Biochemist: The target comes from DDB_G0287875, a PH domain-containing protein of Dictyostelium discoideum. Its sequence is: SKGKSGWLLRKRPGRYDKLYSVSKADKYLRLYENEDTDNDPLYELSLENSIIELKQDLHLQLTLGNSERYIFTHESESEIVSWAQELQATMN

The starting binder is a nanobody, numbered sequentially along its chain: AVQLQASGGGFVQPGGSLRLSCAASGFTFNSYGMGWFRQAPGKEREFVSDIQSSGVDIDYADSVKGRFTISRDNSKNTVYLQMNSLRAEDTATYYCARYEWRDDAYDIWGQGTQVTVSS

Predicted complex (target, then binder):
Amino acid sequence: SKGKSGWLLRKRPGRYDKLYSVSKADKYLRLYENEDTDNDPLYELSLENSIIELKQDLHLQLTLGNSERYIFTHESESEIVSWAQELQATMN
Amino acid sequence: AVQLQASGGGFVQPGGSLRLSCAASGFTFNSYGMGWFRQAPGKEREFVSDIQSSGVDIDYADSVKGRFTISRDNSKNTVYLQMNSLRAEDTATYYCARYEWRDDAYDIWGQGTQVTVSS
Repeated sequence: SKGKSGWLLRKRPGRYDKLYSVSKADKYLRLYENEDTDNDPLYELSLENSIIELKQDLHLQLTLGNSERYIFTHESESEIVSWAQELQATMN
Repeated sequence: AVQLQASGGGFVQPGGSLRLSCAASGFTFNSYGMGWFRQAPGKEREFVSDIQSSGVDIDYADSVKGRFTISRDNSKNTVYLQMNSLRAEDTATYYCARYEWRDDAYDIWGQGTQVTVSS
């Protein structure tokens, strides 16, 4: 995989936070406050030994190797499907 | 059995500090968000703070922001609430709860610990 960048909605109690998300070949998903990726990411999520599940309600569930869970979605079905495919490809 | 055990409450004067702990057992702690709520006699239970699985994704109610600090230690299956600059209005039973994202709700609750702030 050559990577992917774009906005994702991260599920929080009672709301979603919009985070600029970047996946690269190093097997990390980095989540930024905005598109200025020269700044430090808010989160660096190691995809090694993680599980990616796209649920029927189009929520993408990422369970990390340490069991931490992150839930994402997008207004566009094709976009969240593309993210699921990208993250799965990166881990393979 | 899934259990949440809150502790650390007590009596304190205004301006004082307390640290609450909530020990979790019977589920994969790292996979869940956790929250603190409180309820004073005759009032509805209100949100205080929550923290998601990584420990960096944090919210506070406006009434406690700057005074309370939530944290978690995933190696100890424990979430904490450091309460500083306590006021009489903070007097309540404090409850910890587990967040279930599929229901967008807190589904498992501890029995609570009493915090009383009085001169």

Where does it sit?

Structural biologist: Its three binding loops, CDR1 to CDR3, cover several target strands and adjoining loops. All structures and mutation effects here are computed predictions, not measurements. Each mutant is compared with the reference, the best design so far.

Biochemist: Binder Asp59, in CDR2, forms salt bridges with target Arg12 and Arg15. With serine in place of Asp59, would the binder hold more firmly?

Structural biologist: No, far less firmly, by prediction. No reliable pose emerges, probably because a short, neutral serine cannot balance two arginines.

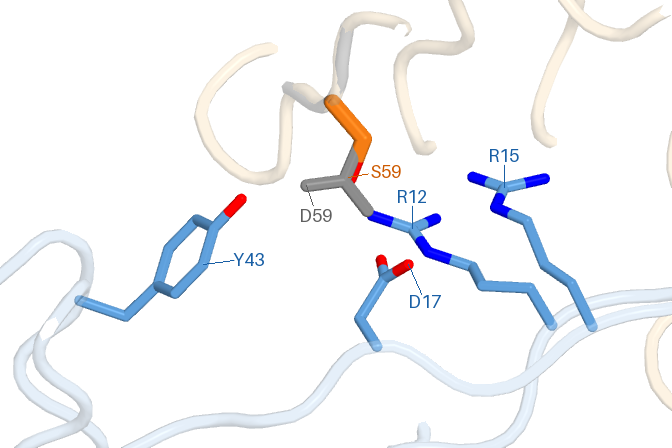
Serine (orange) in place of Asp59 (gray, old binder overlaid on the new pose), with target Arg12 and Arg15 in blue. Here and below, any dashes link polar atoms that lie close in one sampled model; only those that persist from model to model count as bonds in the text.

Biochemist: In CDR1, Asn30 hydrogen-bonds to the target's Asn66 backbone and rests against Ser67. In CDR3, Trp101 lies against target His59 and Ile71. With glycine in place of Asn30 and phenylalanine in place of Trp101, which way would binding move?

Structural biologist: Downward, the model suggests. Gly30 only grazes the target, and Phe101 keeps Ile71 but loses His59. Smaller side chains may cover too little surface, though their effects cannot be separated.

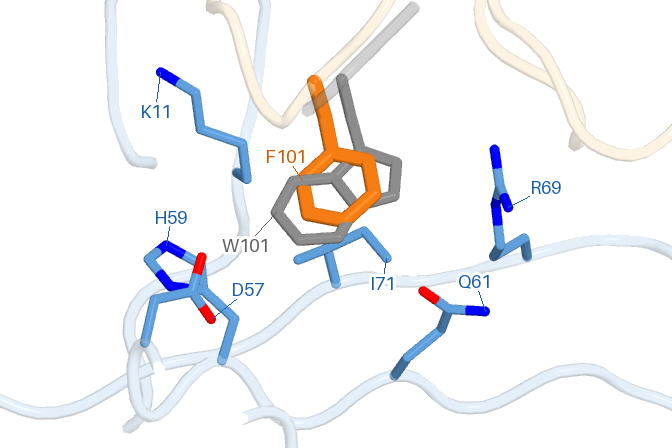
Phenylalanine in place of Trp101, with target His59, Gln61 and Ile71.

Biochemist: Asp104, in CDR3, forms a salt bridge with target Lys11 and hydrogen-bonds to the Gly14 backbone. Is the mutant with glutamate in place of Asp104 a stronger binder?

Structural biologist: No, it is predicted to be much weaker, with no dependable pose. The charge is unchanged, so the extra carbon probably pushes the carboxylate out of position.

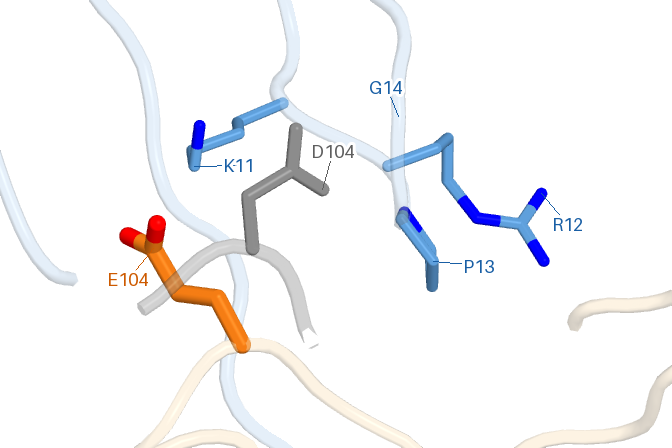
Glutamate in place of Asp104, with target Lys11 and Gly14.

Biochemist: Binder Asp57, in CDR2, pairs with target Arg10 and Arg12 and hydrogen-bonds to Tyr43, but lies near the target's like-charged Asp17. Would histidine in place of Asp57 be a gain or a loss?

Structural biologist: A large predicted loss, leaving the binder's placement uncertain. Two salt bridges presumably outweigh any repulsion from Asp17.

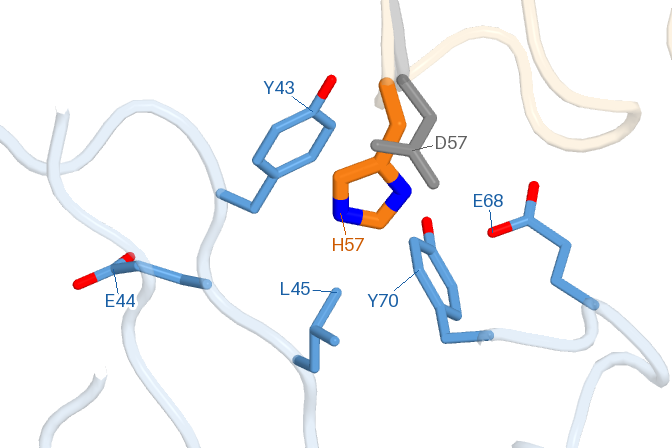
Histidine in place of Asp57, old binder overlaid, with target Tyr43, Glu68 and Tyr70.

Biochemist: Asn30 contacts target Asn66 and Ser67, while Val56, in CDR2, leans on target Tyr43. Is binding lost with serine in place of Asn30 and arginine in place of Val56?

Structural biologist: No, predicted binding improves, and this mutant becomes the reference. Ser30 keeps the Asn66 bond, while Arg56 retains Tyr43 and hydrogen-bonds to the target's Leu42 backbone. Binder Trp101 gains a bond to target Gln61, and binder Asp50 loses its bridge to target Arg12. Arginine's reach may help, but the credit belongs to the pair.

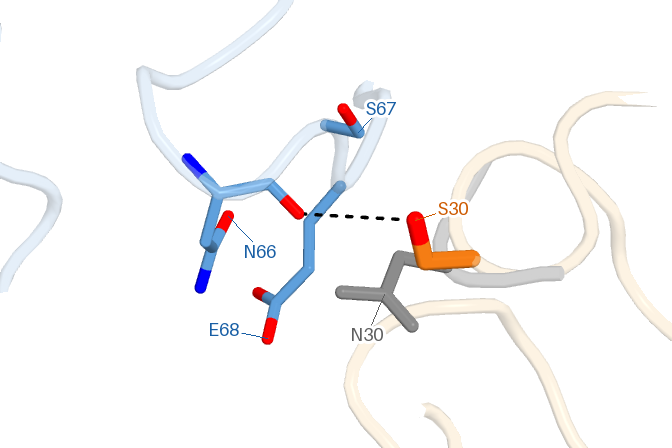
Serine in place of Asn30, with target Asn66 and Ser67.

Biochemist: Ser53, in CDR2, touches target Glu68 and hydrogen-bonds to the Arg69 backbone. Tyr106, in CDR3, just brushes target Pro13. With methionine in place of Ser53 and tryptophan in place of Tyr106, would the hold be firmer?

Structural biologist: No, the modelled hold is far weaker. Trp106 settles against Pro13 and Met53 against Arg69, but the backbone bond disappears, as do those from binder Ser30 and Ser31. The added bulk may dislodge CDR1.

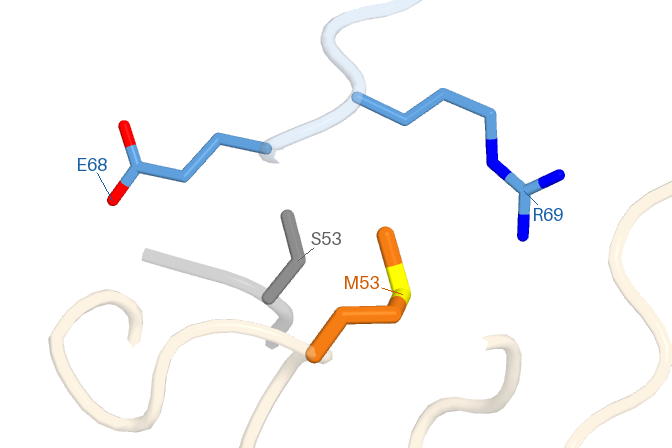
Methionine in place of Ser53, with target Glu68 and Arg69.

Biochemist: From those same contacts, suppose the reference acquires asparagine in place of Ser53 and tryptophan in place of Tyr106. Where does binding go?

Structural biologist: Downward in the prediction, though less steeply. Trp106 again meets target Pro13, and Asn53 keeps the Arg69 backbone bond, which may be why it fares better than methionine. Either mutation could cause the remaining deficit.

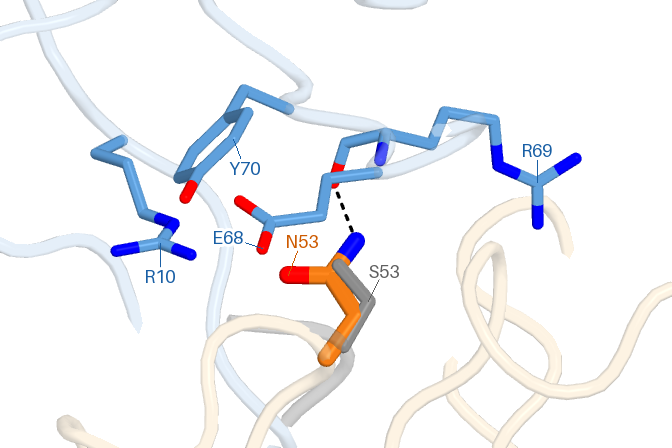
Asparagine in place of Ser53, with target Glu68, Arg69 and Tyr70.

Biochemist: Asp50, in CDR2, now only skims target Pro13, and Arg56 contacts target Leu42 and Tyr43. Do isoleucine in place of Asp50 and valine in place of Arg56 make a stronger binder?

Structural biologist: No, a far weaker one is predicted, without a trustworthy pose. The starting design accommodates Val56, so I suspect the removal of an acid near target Arg12, although that change is not isolated.

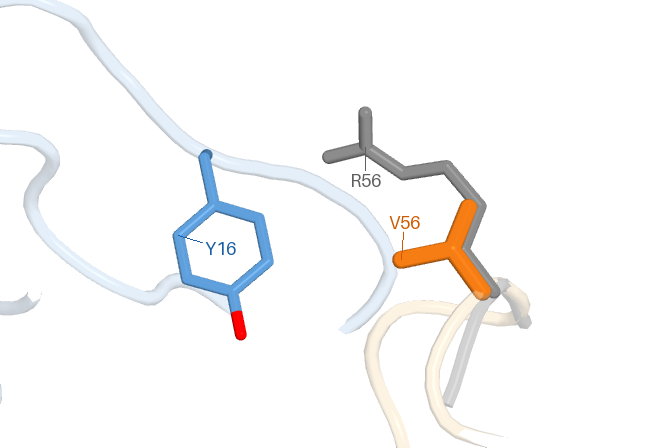
Valine in place of Arg56, old binder overlaid, with target Tyr16.

Biochemist: Tyr99, in CDR3, rests on target Pro13. Would serine in place of Tyr99, again with valine in place of Arg56, be a gain or a loss?

Structural biologist: A heavy computed loss, with no settled pose. Aromatic rings stack well against proline, so losing this one plausibly hurts, alongside any cost of losing Arg56.

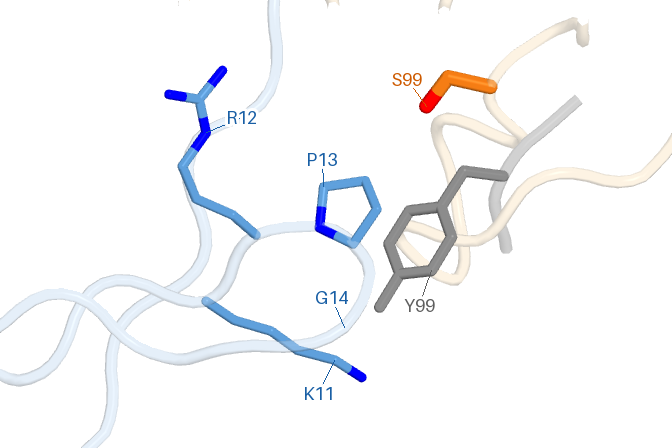
Serine in place of Tyr99, with target Arg12 and Pro13.

Biochemist: Is binding lost with valine in place of Arg56 plus threonine in place of Asp59, the partner of target Arg12 and Arg15?

Structural biologist: Yes, predicted binding falls sharply, and the pose is unreliable. Two things change, but the result echoes serine at 59: a hydroxyl seems a poor substitute for the charge.

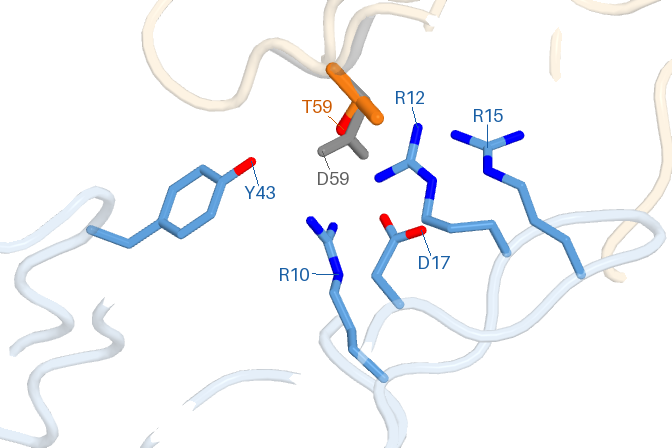
Threonine in place of Asp59, old binder overlaid, with target Arg12 and Arg15.

Biochemist: Gln52, in CDR2, lies against target Arg12 and Pro13, and Tyr106 hardly reaches that proline. With aspartate in place of Gln52 and phenylalanine in place of Tyr106, would the binder hold more firmly?

Structural biologist: Yes, the model says so, and this becomes the reference. Asp52 forms a salt bridge with target Arg10 and takes over the Tyr43 hydrogen bond from binder Asp57. Phe106 sits against Pro13, and binder Asp50 regains its Arg12 bridge. Charge matching and nonpolar contact may both contribute.

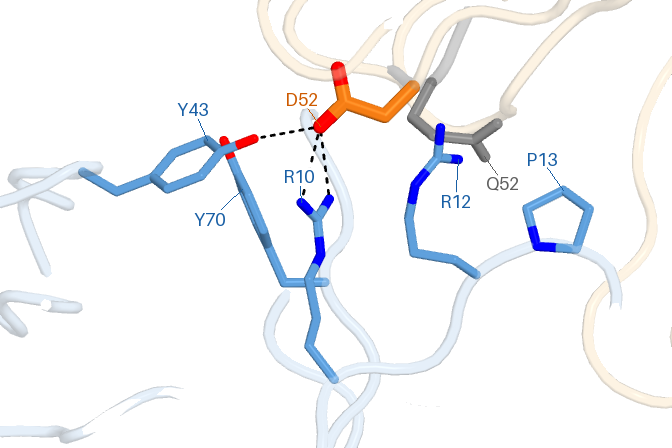
Aspartate in place of Gln52, with target Arg10, Arg12 and Tyr43.

Biochemist: Gly33, in CDR1, makes no consistent target contact. Which way would lysine in place of Gly33 move binding?

Structural biologist: Steeply downward, by prediction, with no convincing pose. A long, positive side chain is probably unwelcome near target Lys11 and Arg12.

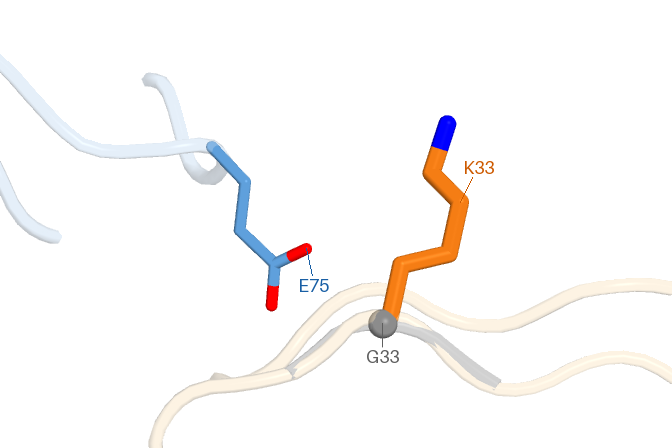
Lysine in place of Gly33, old binder overlaid, with target Glu75.

Biochemist: Ser31, in CDR1, hydrogen-bonds to the target's Ser67 backbone and touches Arg69. Is the mutant with glutamate in place of Ser31 stronger?

Structural biologist: No, it is expected to bind about as well, so Ser31 stays. Glu31 has a main-chain bond to Ser67 and adds a salt bridge with Arg69. These contacts do not explain the lack of benefit.

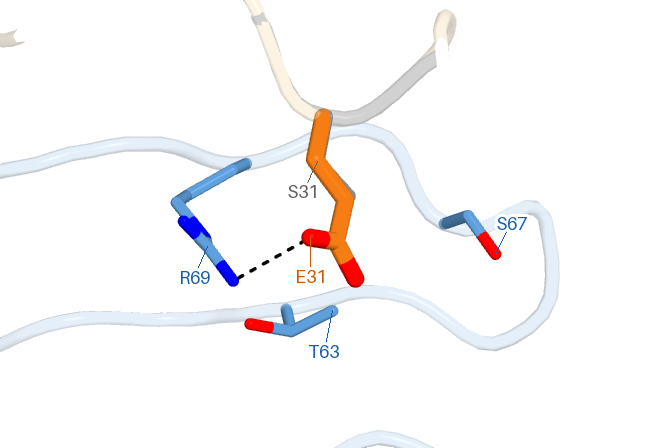
Glutamate in place of Ser31, with target Ser67 and Arg69.

Biochemist: Would glutamine in place of Gly33, which has no steady partner, be a gain or a loss?

Structural biologist: A slight predicted gain, carried into the reference. Gln33 hydrogen-bonds to target Arg12 and the Lys11 backbone, while binder Ser30 loses its Asn66 bond. Unlike lysine, a neutral amide can apparently engage this basic patch without repulsion.

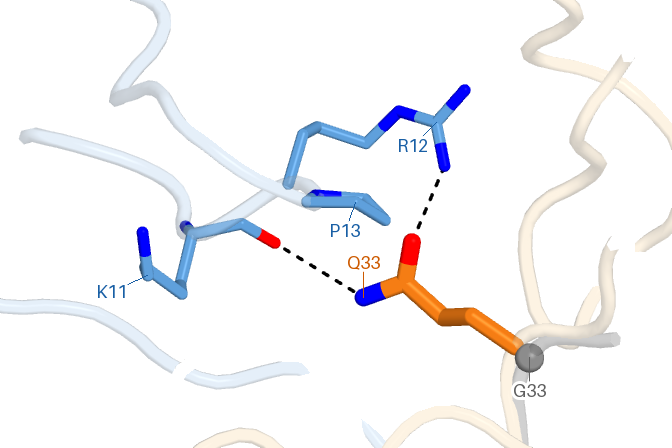
Glutamine in place of Gly33, with target Lys11, Arg12 and Pro13.

Biochemist: Asp104 still holds target Lys11 and Gly14. Is binding lost with serine in place of Asp104?

Structural biologist: Yes, computed binding drops greatly, and no clear pose remains. Taken with the glutamate mutant, this suggests that both aspartate's charge and its length matter.

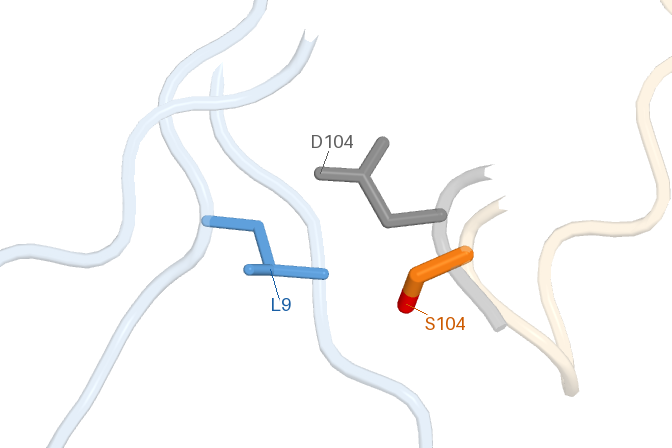
Serine in place of Asp104, old binder overlaid, with target Leu9.

Biochemist: Which design ranks highest overall?

Structural biologist: The one carrying Ser30, Gln33, Asp52, Arg56 and Phe106, predicted to bind far better than the start: AVQLQASGGGFVQPGGSLRLSCAASGFTFSSYQMGWFRQAPGKEREFVSDIDSSGRDIDYADSVKGRFTISRDNSKNTVYLQMNSLRAEDTATYYCARYEWRDDAFDIWGQGTQVTVSS

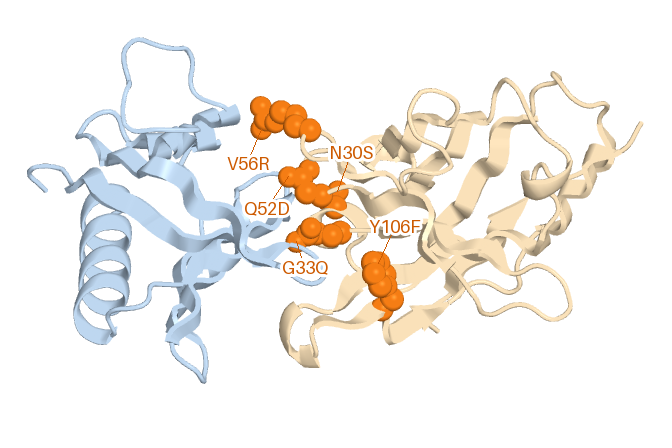
The final complex, with the target pale blue, the binder pale orange and side chains differing from the start as orange spheres.

Biochemist: What does this target want from a binder?

Structural biologist: The predictions favor acids facing its basic stretch: binder aspartates at 50, 52, 57 and 59 around target Arg10, Arg12 and Arg15, and specifically aspartate at 104 for target Lys11 and Gly14. Neutral Gln33 adds a little.

They also favor binder Tyr99 and Phe106 against target Pro13, Trp101 over target His59 and Ile71, Arg56 beside target Tyr43, and small polar residues at binder positions 30 and 53, though these preferences rest on paired mutations. Binder position 31 accepts serine or glutamate. They argue against positive charge at 33, lengthening Asp104, enlarging 53 and 106 together, or removing the acids at 57, 59 and 104.